Nanobody recognition of a Rhizobium stabilization protein

The target is a stabilization protein from Rhizobium, represented by a 93-residue chain that may be one domain of it. The site is a mostly helical face, bordered by a strand, where hydrophobic side chains lie among charged ones. All structures and effects on binding described here are computed predictions, not measurements.

Target sequence: MKIRLTKRSAQQIETILEFIRDSSPTGASNVAARLDAVLTLLKEQPGAGRQTDIPTVRRLAITPYPYVLFYRLTESEVVILRVLHTSRRKAAG

Starting nanobody: QVQLVETGGGLVQTGGSLRLSCKASGRSFGIRNMGWFRQAPGKERDFVAKIKWAGGSTTYADSVKGRFTISRDNASNMVYLLMNNLKPEDTAVYYCAAGRPLLGDLTLPEEYDYWGQGTQVTVSS

Structure prediction before any mutation:
């Protein structure tokens, strides 16, 4: 199944990784590798996330890091909508 | 924002070697996947090689596999393309490109956000 990032989610990922890199380049690399692994998982198992209160929107924790990924699952693709710090995820949930 | 400047192009004989360099400037270089593309006269811009930021995994076009090596040095904000055993078919303008921090096979030009101006490589018979 295809994965697509919205402009917003791509920007959120960039902002998160730049923030981490300022204090820990190794930490940013590790979070990026984990995010890549999660996206690869969703290609194979699009239903892996939990349903949210918003129809068609699912969420997946980016364990062990304090981030949550929100996505829409359609018939043909996984659309990554948001990537948020766990303290800020209320807007999607 | 990322700015990219390629150097190291030139004229070389068949069987020769060149190393292209790409100097990146900008805050987000260290979180972007990087690629090399090439464009011969009258042709579309073709994928050559890419290197992921996380883990440093590399991918090559079949036509250059075993001859070209992409590498990066995040401390100096450099990406390199070492080209060995060059052939006349390798003659092209070579472009360095910066993609999004994550995602994709990144083998299509549309998947890269930032591009250098290019450096000419000419391989004589």

Residues are numbered sequentially along each chain, without an antibody numbering scheme. Every change is made in the nanobody, and the starting design is the first running best. Its CDR1 loop lies along the target's E14, L17, E18 and D22. In CDR2, K52 pairs with the target's D36, while W53 rests on target L17, A28, S29 and A32. CDR3 covers a hydrophobic patch formed by the target's L5, I13, L35 and L39.

The first candidate is I31Q+R32N, in CDR1. I31 lies against the target's E14, L17 and E18, and R32 forms a salt bridge with target E14. The takeaway is that predicted binding deteriorates. The complex has no reliable modelled arrangement. Neutral amides replace both a hydrophobic contact and a charge pair, and either loss could be responsible.

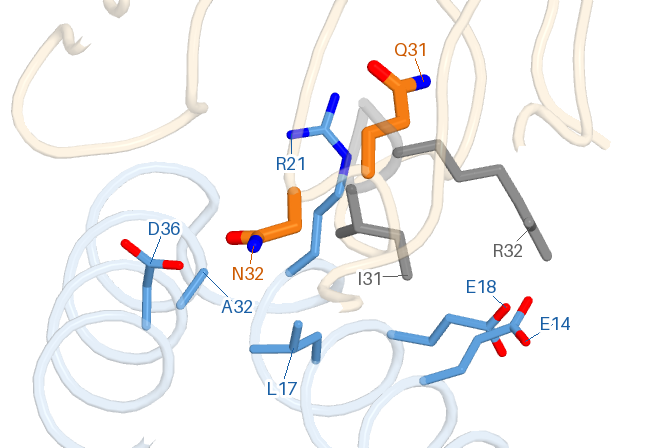
I31Q+R32N near target E14, L17 and E18, with old side chains in gray, new ones in orange and target residues in blue. Throughout, dashed lines are the polar contacts of just the one model drawn; a bond that most other predictions lack is treated as absent in the text.

I31R+L103W changes the same isoleucine along with CDR3's L103, which rests on the target's L5 and L39. If it goes ahead, the running best is expected to remain the better binder. The candidate cannot be placed with confidence. Both new side chains are much larger and may crowd their surroundings.

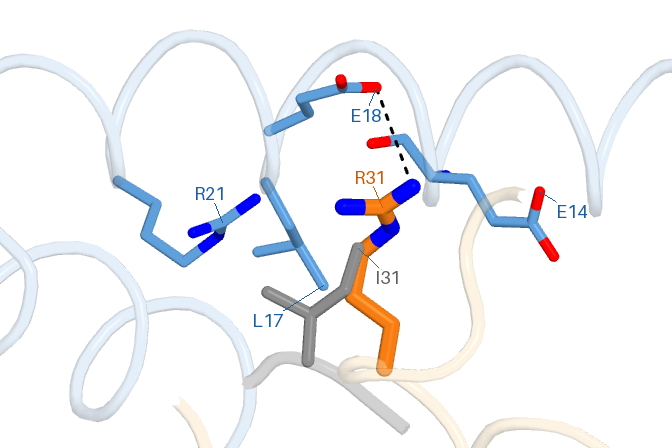
I31R beside target E14, L17, E18 and R21.

L103I alters only the leucine that meets target L5 and L39. For predicted binding, it is detrimental, and the docking is uncertain. Isoleucine is as large and as hydrophobic as leucine but branches closer to the backbone, so shape appears to matter here.

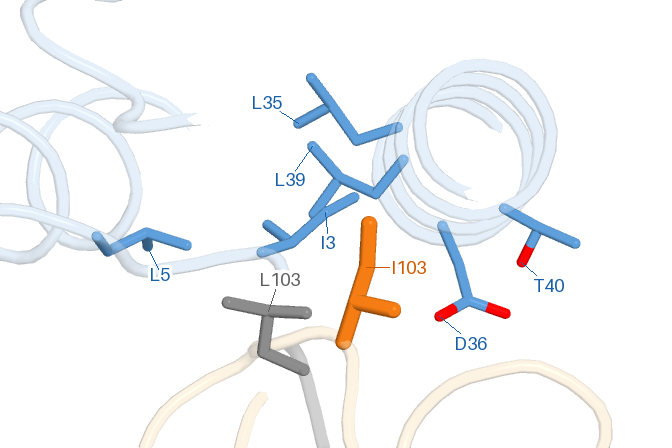
L103I overlaid on the running best, near target I3, L5 and L39.

S28T+K52R+P101L+D105S spans all three loops. S28 hydrogen-bonds to target E18, K52 pairs with target D36, P101 leans on target E14, and D105 has no lasting partner. This candidate is predicted to bind more weakly than the running best. With no dependable structure, the cost cannot be assigned to any one change.

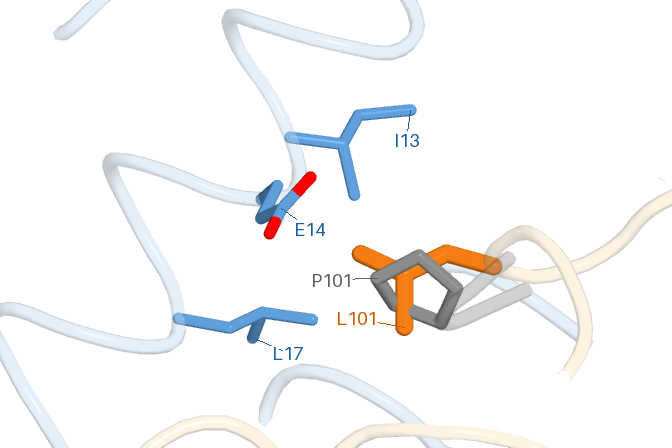
P101L overlaid on the running best, near target I13, E14 and L17.

I31M+L103R replaces the residues that cover target L17 and the target's L5 and L39, respectively. The thing to know is that it weakens the modelled interaction. No clear binding mode emerges. An arginine between leucines would be costly to bury, although the methionine may also contribute.

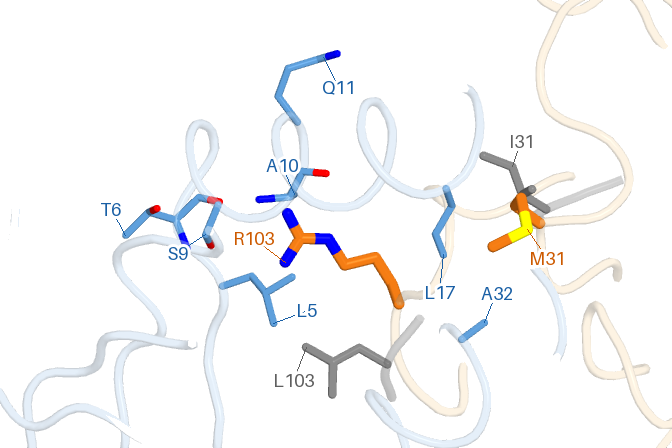
I31M+L103R overlaid on the running best, near target L5, A10 and L17.

R32Y changes only the arginine paired with target E14. Here, predicted binding deteriorates, and the nanobody's placement is unresolved. Tyrosine can donate a hydrogen bond but offers no positive charge, which suggests that the salt bridge helps hold CDR1 in place.

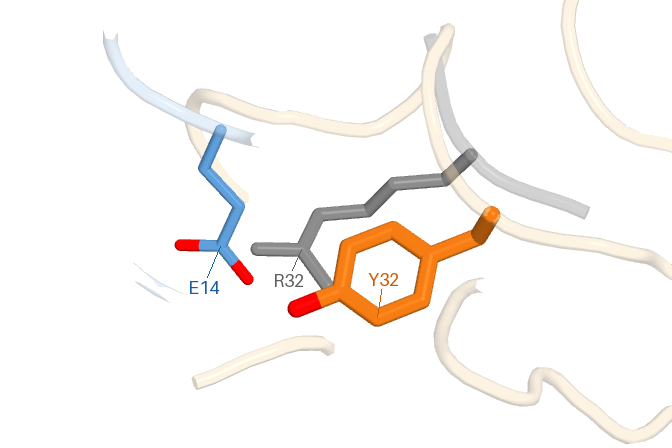
R32Y beside target E14.

R27T+S28Y+P101N+L103K alters R27, which pairs with target D22, and S28, which bonds to target E18. It also replaces P101 on target E14 and L103 on target L5 and L39. With these changes, the running best is expected to stay the stronger binder. The candidate's orientation is doubtful. Removing a charge near an acid and adding one near leucines are both plausible costs.

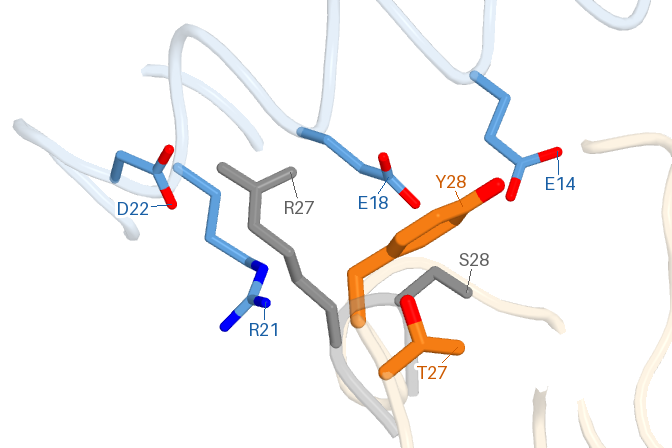
S28Y and R27T overlaid on the running best, near target E14, E18, R21 and D22.

I31V+L103M shortens the side chain on target E14, L17 and E18 and unbranches the one on target L5 and L39. For predicted binding, the pair is beneficial, and it becomes the running best. V31 keeps the isoleucine's partners and adds target R21, while M103 extends its reach to target I3. The backbone of the nanobody's G30 now hydrogen-bonds to target R21, and P101 moves from target E14 to A10 and I13. A smaller residue may let CDR1 settle closer while flexible methionine adapts to the strand, but their contributions are not separated.

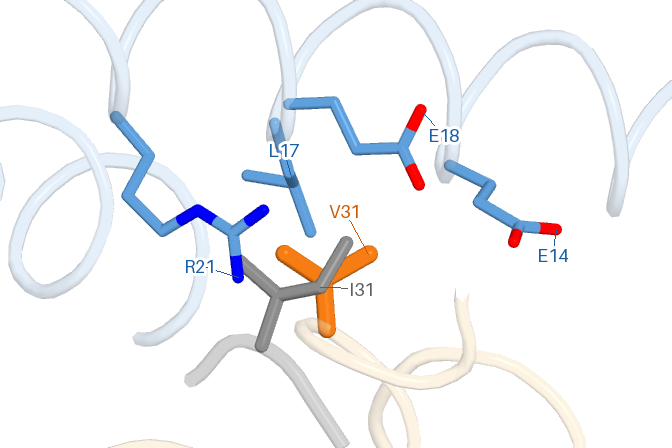
I31V beside target E14, L17, E18 and R21.

L102P changes the CDR3 leucine that now sits on target I13, A32, L35 and D36. This candidate is computed to bind more weakly than the running best. Proline keeps target I13 and L35 and gains L39, but leaves A32 and D36. Nanobody R27 gains a salt bridge to target E18, and W53 trades target A32 for R21, while V31 loses target E14 and M103 loses target I3. In this loop sequence, the rigid ring seems to shift the whole fit.

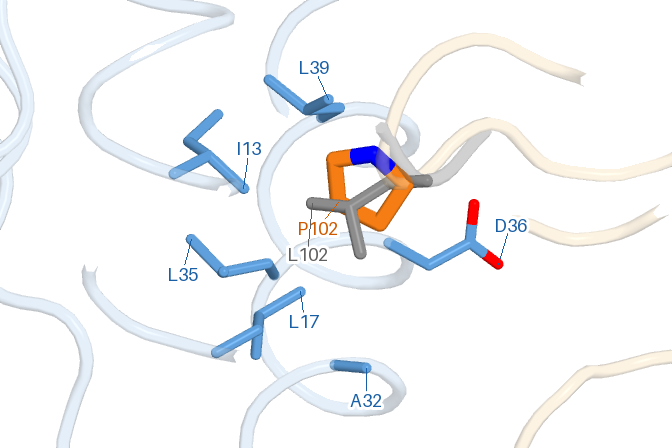
L102P among target I13, A32, L35, D36 and L39.

R27N+V31L+A54L+L102Q comes next. R27 now has no regular partner, V31 covers target E14, L17, E18 and R21, A54 grazes target S29, and L102 occupies the hydrophobic patch. The set greatly weakens the predicted interaction, leaving no trustworthy complex. A polar glutamine on the patch and extra bulk at position 31 are likely suspects.

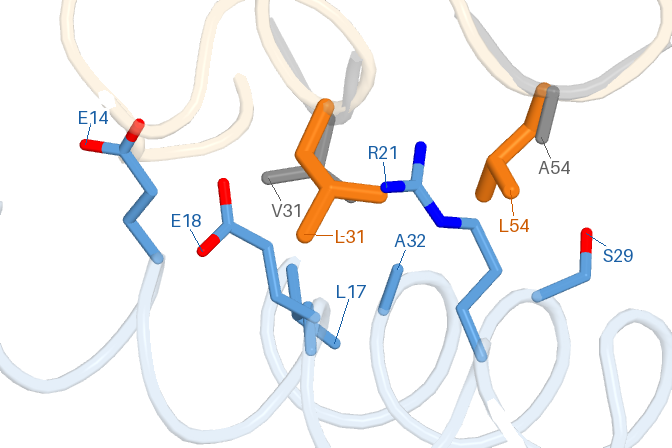
V31L and A54L overlaid on the running best, near target L17, R21 and S29.

G104S+D105S changes CDR3 residues that have no persistent contact with the target. The takeaway is that predicted binding deteriorates. Neither serine finds a partner, and neighbouring M103 comes away from target I3, L5 and L39. These positions probably act indirectly, through the shape of the loop.

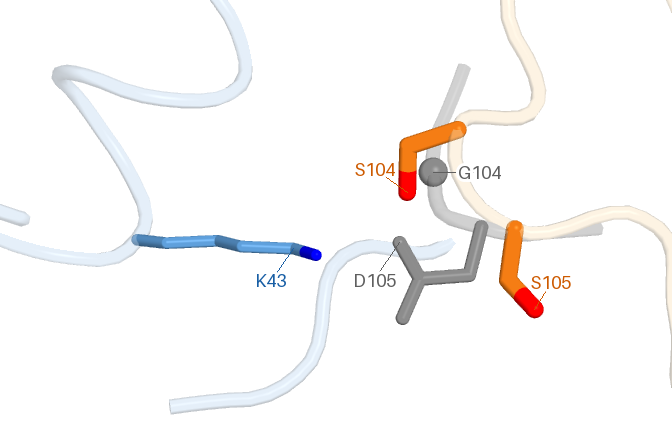
G104S+D105S near target K43.

S28T+V31I+R32I+M103L alters S28, which now only brushes target E14, E18 and R21, together with V31 over target L17, R32 at target E14, and M103 on target I3, L5 and L39. If it goes ahead, the running best is expected to be by far the better binder. The candidate has no convincing placement. It undoes the adopted changes and removes R32's charge, so several causes are possible.

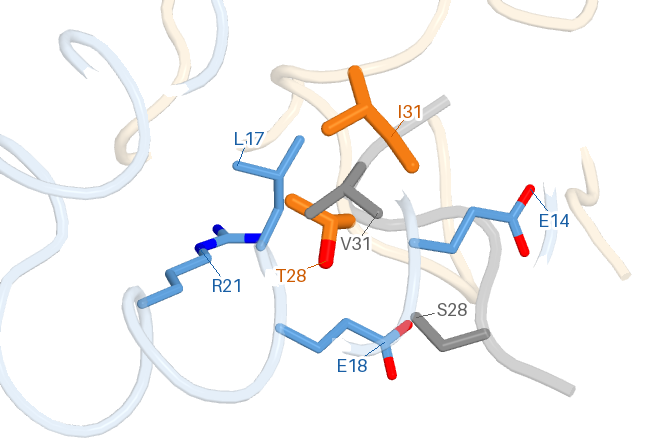
V31I and S28T near target E14, L17, E18 and R21.

S28T alone adds a methyl group to that serine at the edge of target E14, E18 and R21. For predicted binding, it is strongly detrimental, and the docking becomes unreliable. The serine's faint contacts do not explain so large an effect. Threonine's branch next to the backbone may disturb the conformation of CDR1.

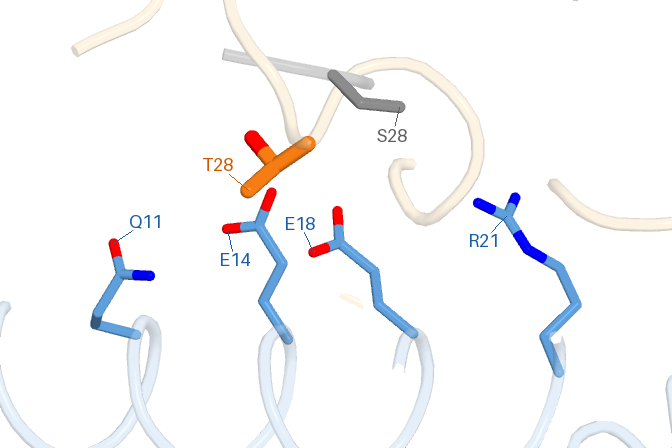
S28T overlaid on the running best, near target E14, E18 and R21.

A54Q+G104S lengthens the alanine grazing target S29 and replaces the glycine that has no target partner. This candidate is predicted to bind about as strongly as the running best, which is retained. Q54 settles on target S29 and L102 gains target L39, but S104 remains unengaged and M103 leaves target I3, L5 and L39. The gains and losses may cancel.

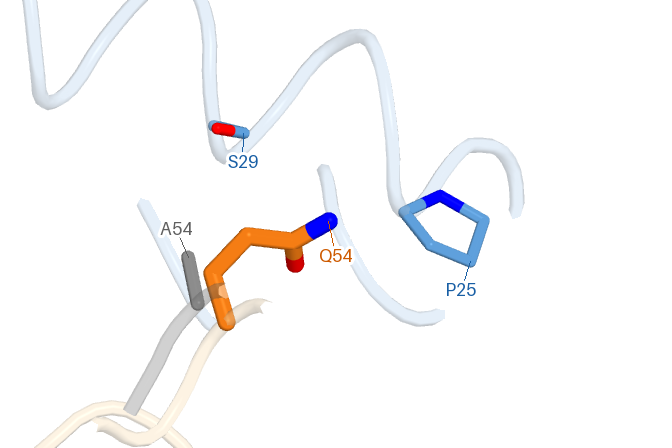
A54Q beside target P25 and S29.

S28T+V31I+M103L+G104S changes the serine near target E18, the valine on target L17, the methionine on target I3, L5 and L39, and the unengaged glycine. The combination weakens the modelled interaction, and its geometry is uncertain. S28T, unfavorable alone, could account for this without help from the others.

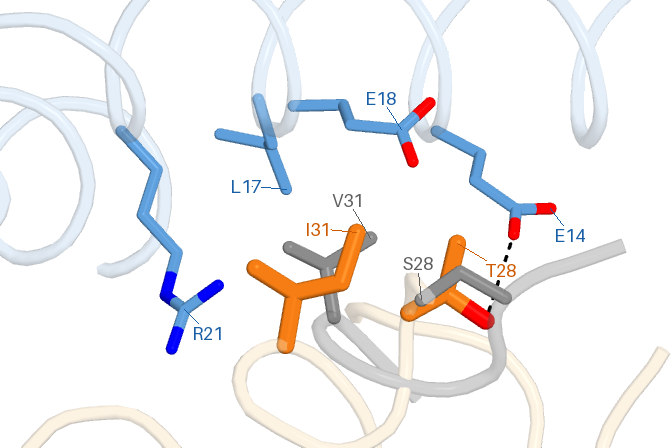
V31I and S28T beside target E14, L17, E18 and R21.

M103L+G104S confines the changes to that methionine and glycine, of which only the methionine contacts the target. In this case, predicted binding deteriorates. L103 only skims target L5 and D36, S104 finds no partner, and P101 regains target E14. Leucine may suit this loop less well than methionine, although the serine clouds the comparison.

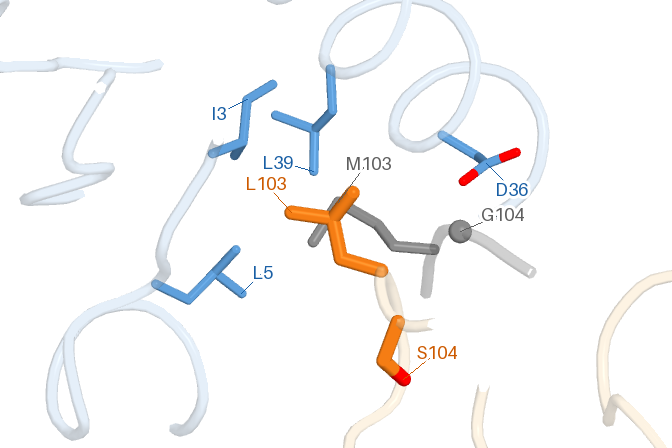
M103L+G104S near target I3, L5, D36 and L39.

R100I replaces a CDR3 arginine that lightly touches target I3. If it goes ahead, the running best is expected to be outperformed, so the change is carried forward. I100 has no consistent partner. L102 gains target L39, while W53 loses target A32 and M103 loses target I3 and L5. These contacts do not explain the gain. One possibility is relief from holding a positive charge near a strand bearing hydrophobic residues and the target's R4.

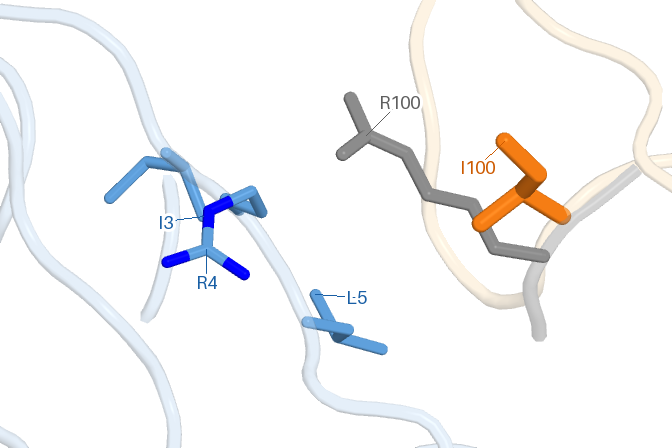
R100I near target I3, R4 and L5.

S28K+A54Q+L102P+G104S alters S28 and A54, which graze target E18 and S29 respectively, L102 on target I13, A32, L35 and L39, and the still unengaged G104. For predicted binding, the set is beneficial, and it becomes the running best. P102 holds all the leucine's partners and adds target D36, to which S104 now hydrogen-bonds. Q54 lies on target P25 and S29, and K28 sits loosely by target E14 and E18, acids that suit its charge. W53 gains target S29, and P101 loses target A10. Since L102P scored no gain alone and A54Q+G104S was neutral, the benefit may come from proline positioning the serine, from the lysine, or from the presence of I100.

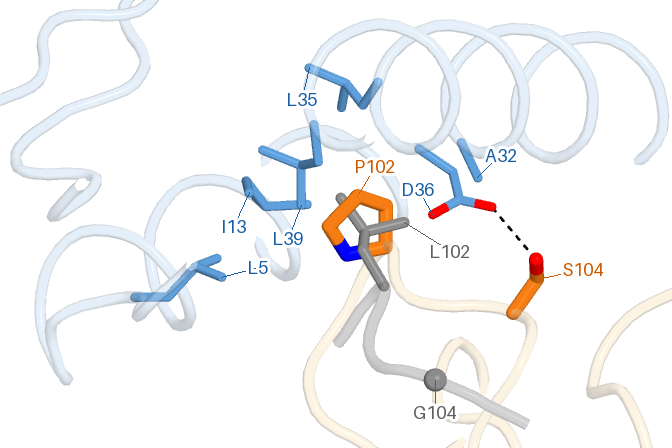
L102P and G104S among target I13, A32, L35, D36 and L39.

K28T+P101G replaces the lysine near target E14 and E18 and the proline resting on target I13. This candidate is predicted to bind far more weakly than the running best, with no well-defined complex. Threonine at position 28 again accompanies a loss, and glycine may both uncover target I13 and loosen CDR3.

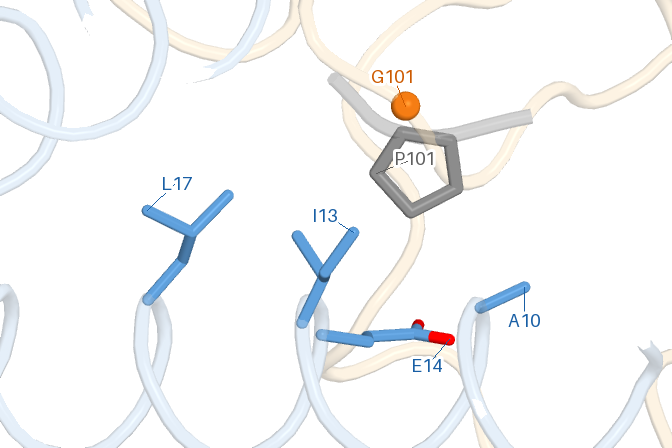
P101G overlaid on the running best, near target A10, I13, E14 and L17.

The best design overall carries S28K+I31V+A54Q+R100I+L102P+L103M+G104S. It is predicted to bind far better than the start, and its interface is modelled with confidence.

Final nanobody: QVQLVETGGGLVQTGGSLRLSCKASGRKFGVRNMGWFRQAPGKERDFVAKIKWQGGSTTYADSVKGRFTISRDNASNMVYLLMNNLKPEDTAVYYCAAGIPPMSDLTLPEEYDYWGQGTQVTVSS

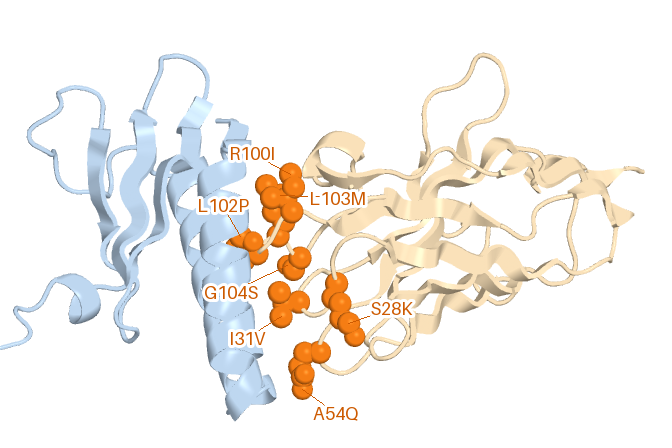
The whole final complex, with the target in pale blue, the nanobody in pale orange and side chains that differ from the start as orange spheres.

The predictions favor a binder that meets this target's acids with positive charge and its hydrophobic surfaces with compact side chains. In CDR1, that means arginine at 32 for target E14, which R27 also joins in the final model, and a small valine at 31 over target L17, with the G30 backbone bonded to target R21. In CDR2, W53 covers target R21, A28 and S29, and Q54 lies on target P25 and S29. In CDR3, I100 reaches target L5 in the final model, P101 rests on target I13, and P102 spans target I13, A32, L35, D36 and L39 while S104 bonds to D36. Proline at 102 and serine at 104 are favored only in this combined setting. Methionine is retained at 103, although it is no longer a steady contact.

The predictions argue most clearly against threonine at 28, loss of the charge at 32, and isoleucine at 103. Larger residues at 31, charged or bulky ones at 103, and replacements for P101 also fare poorly, though only as parts of combinations.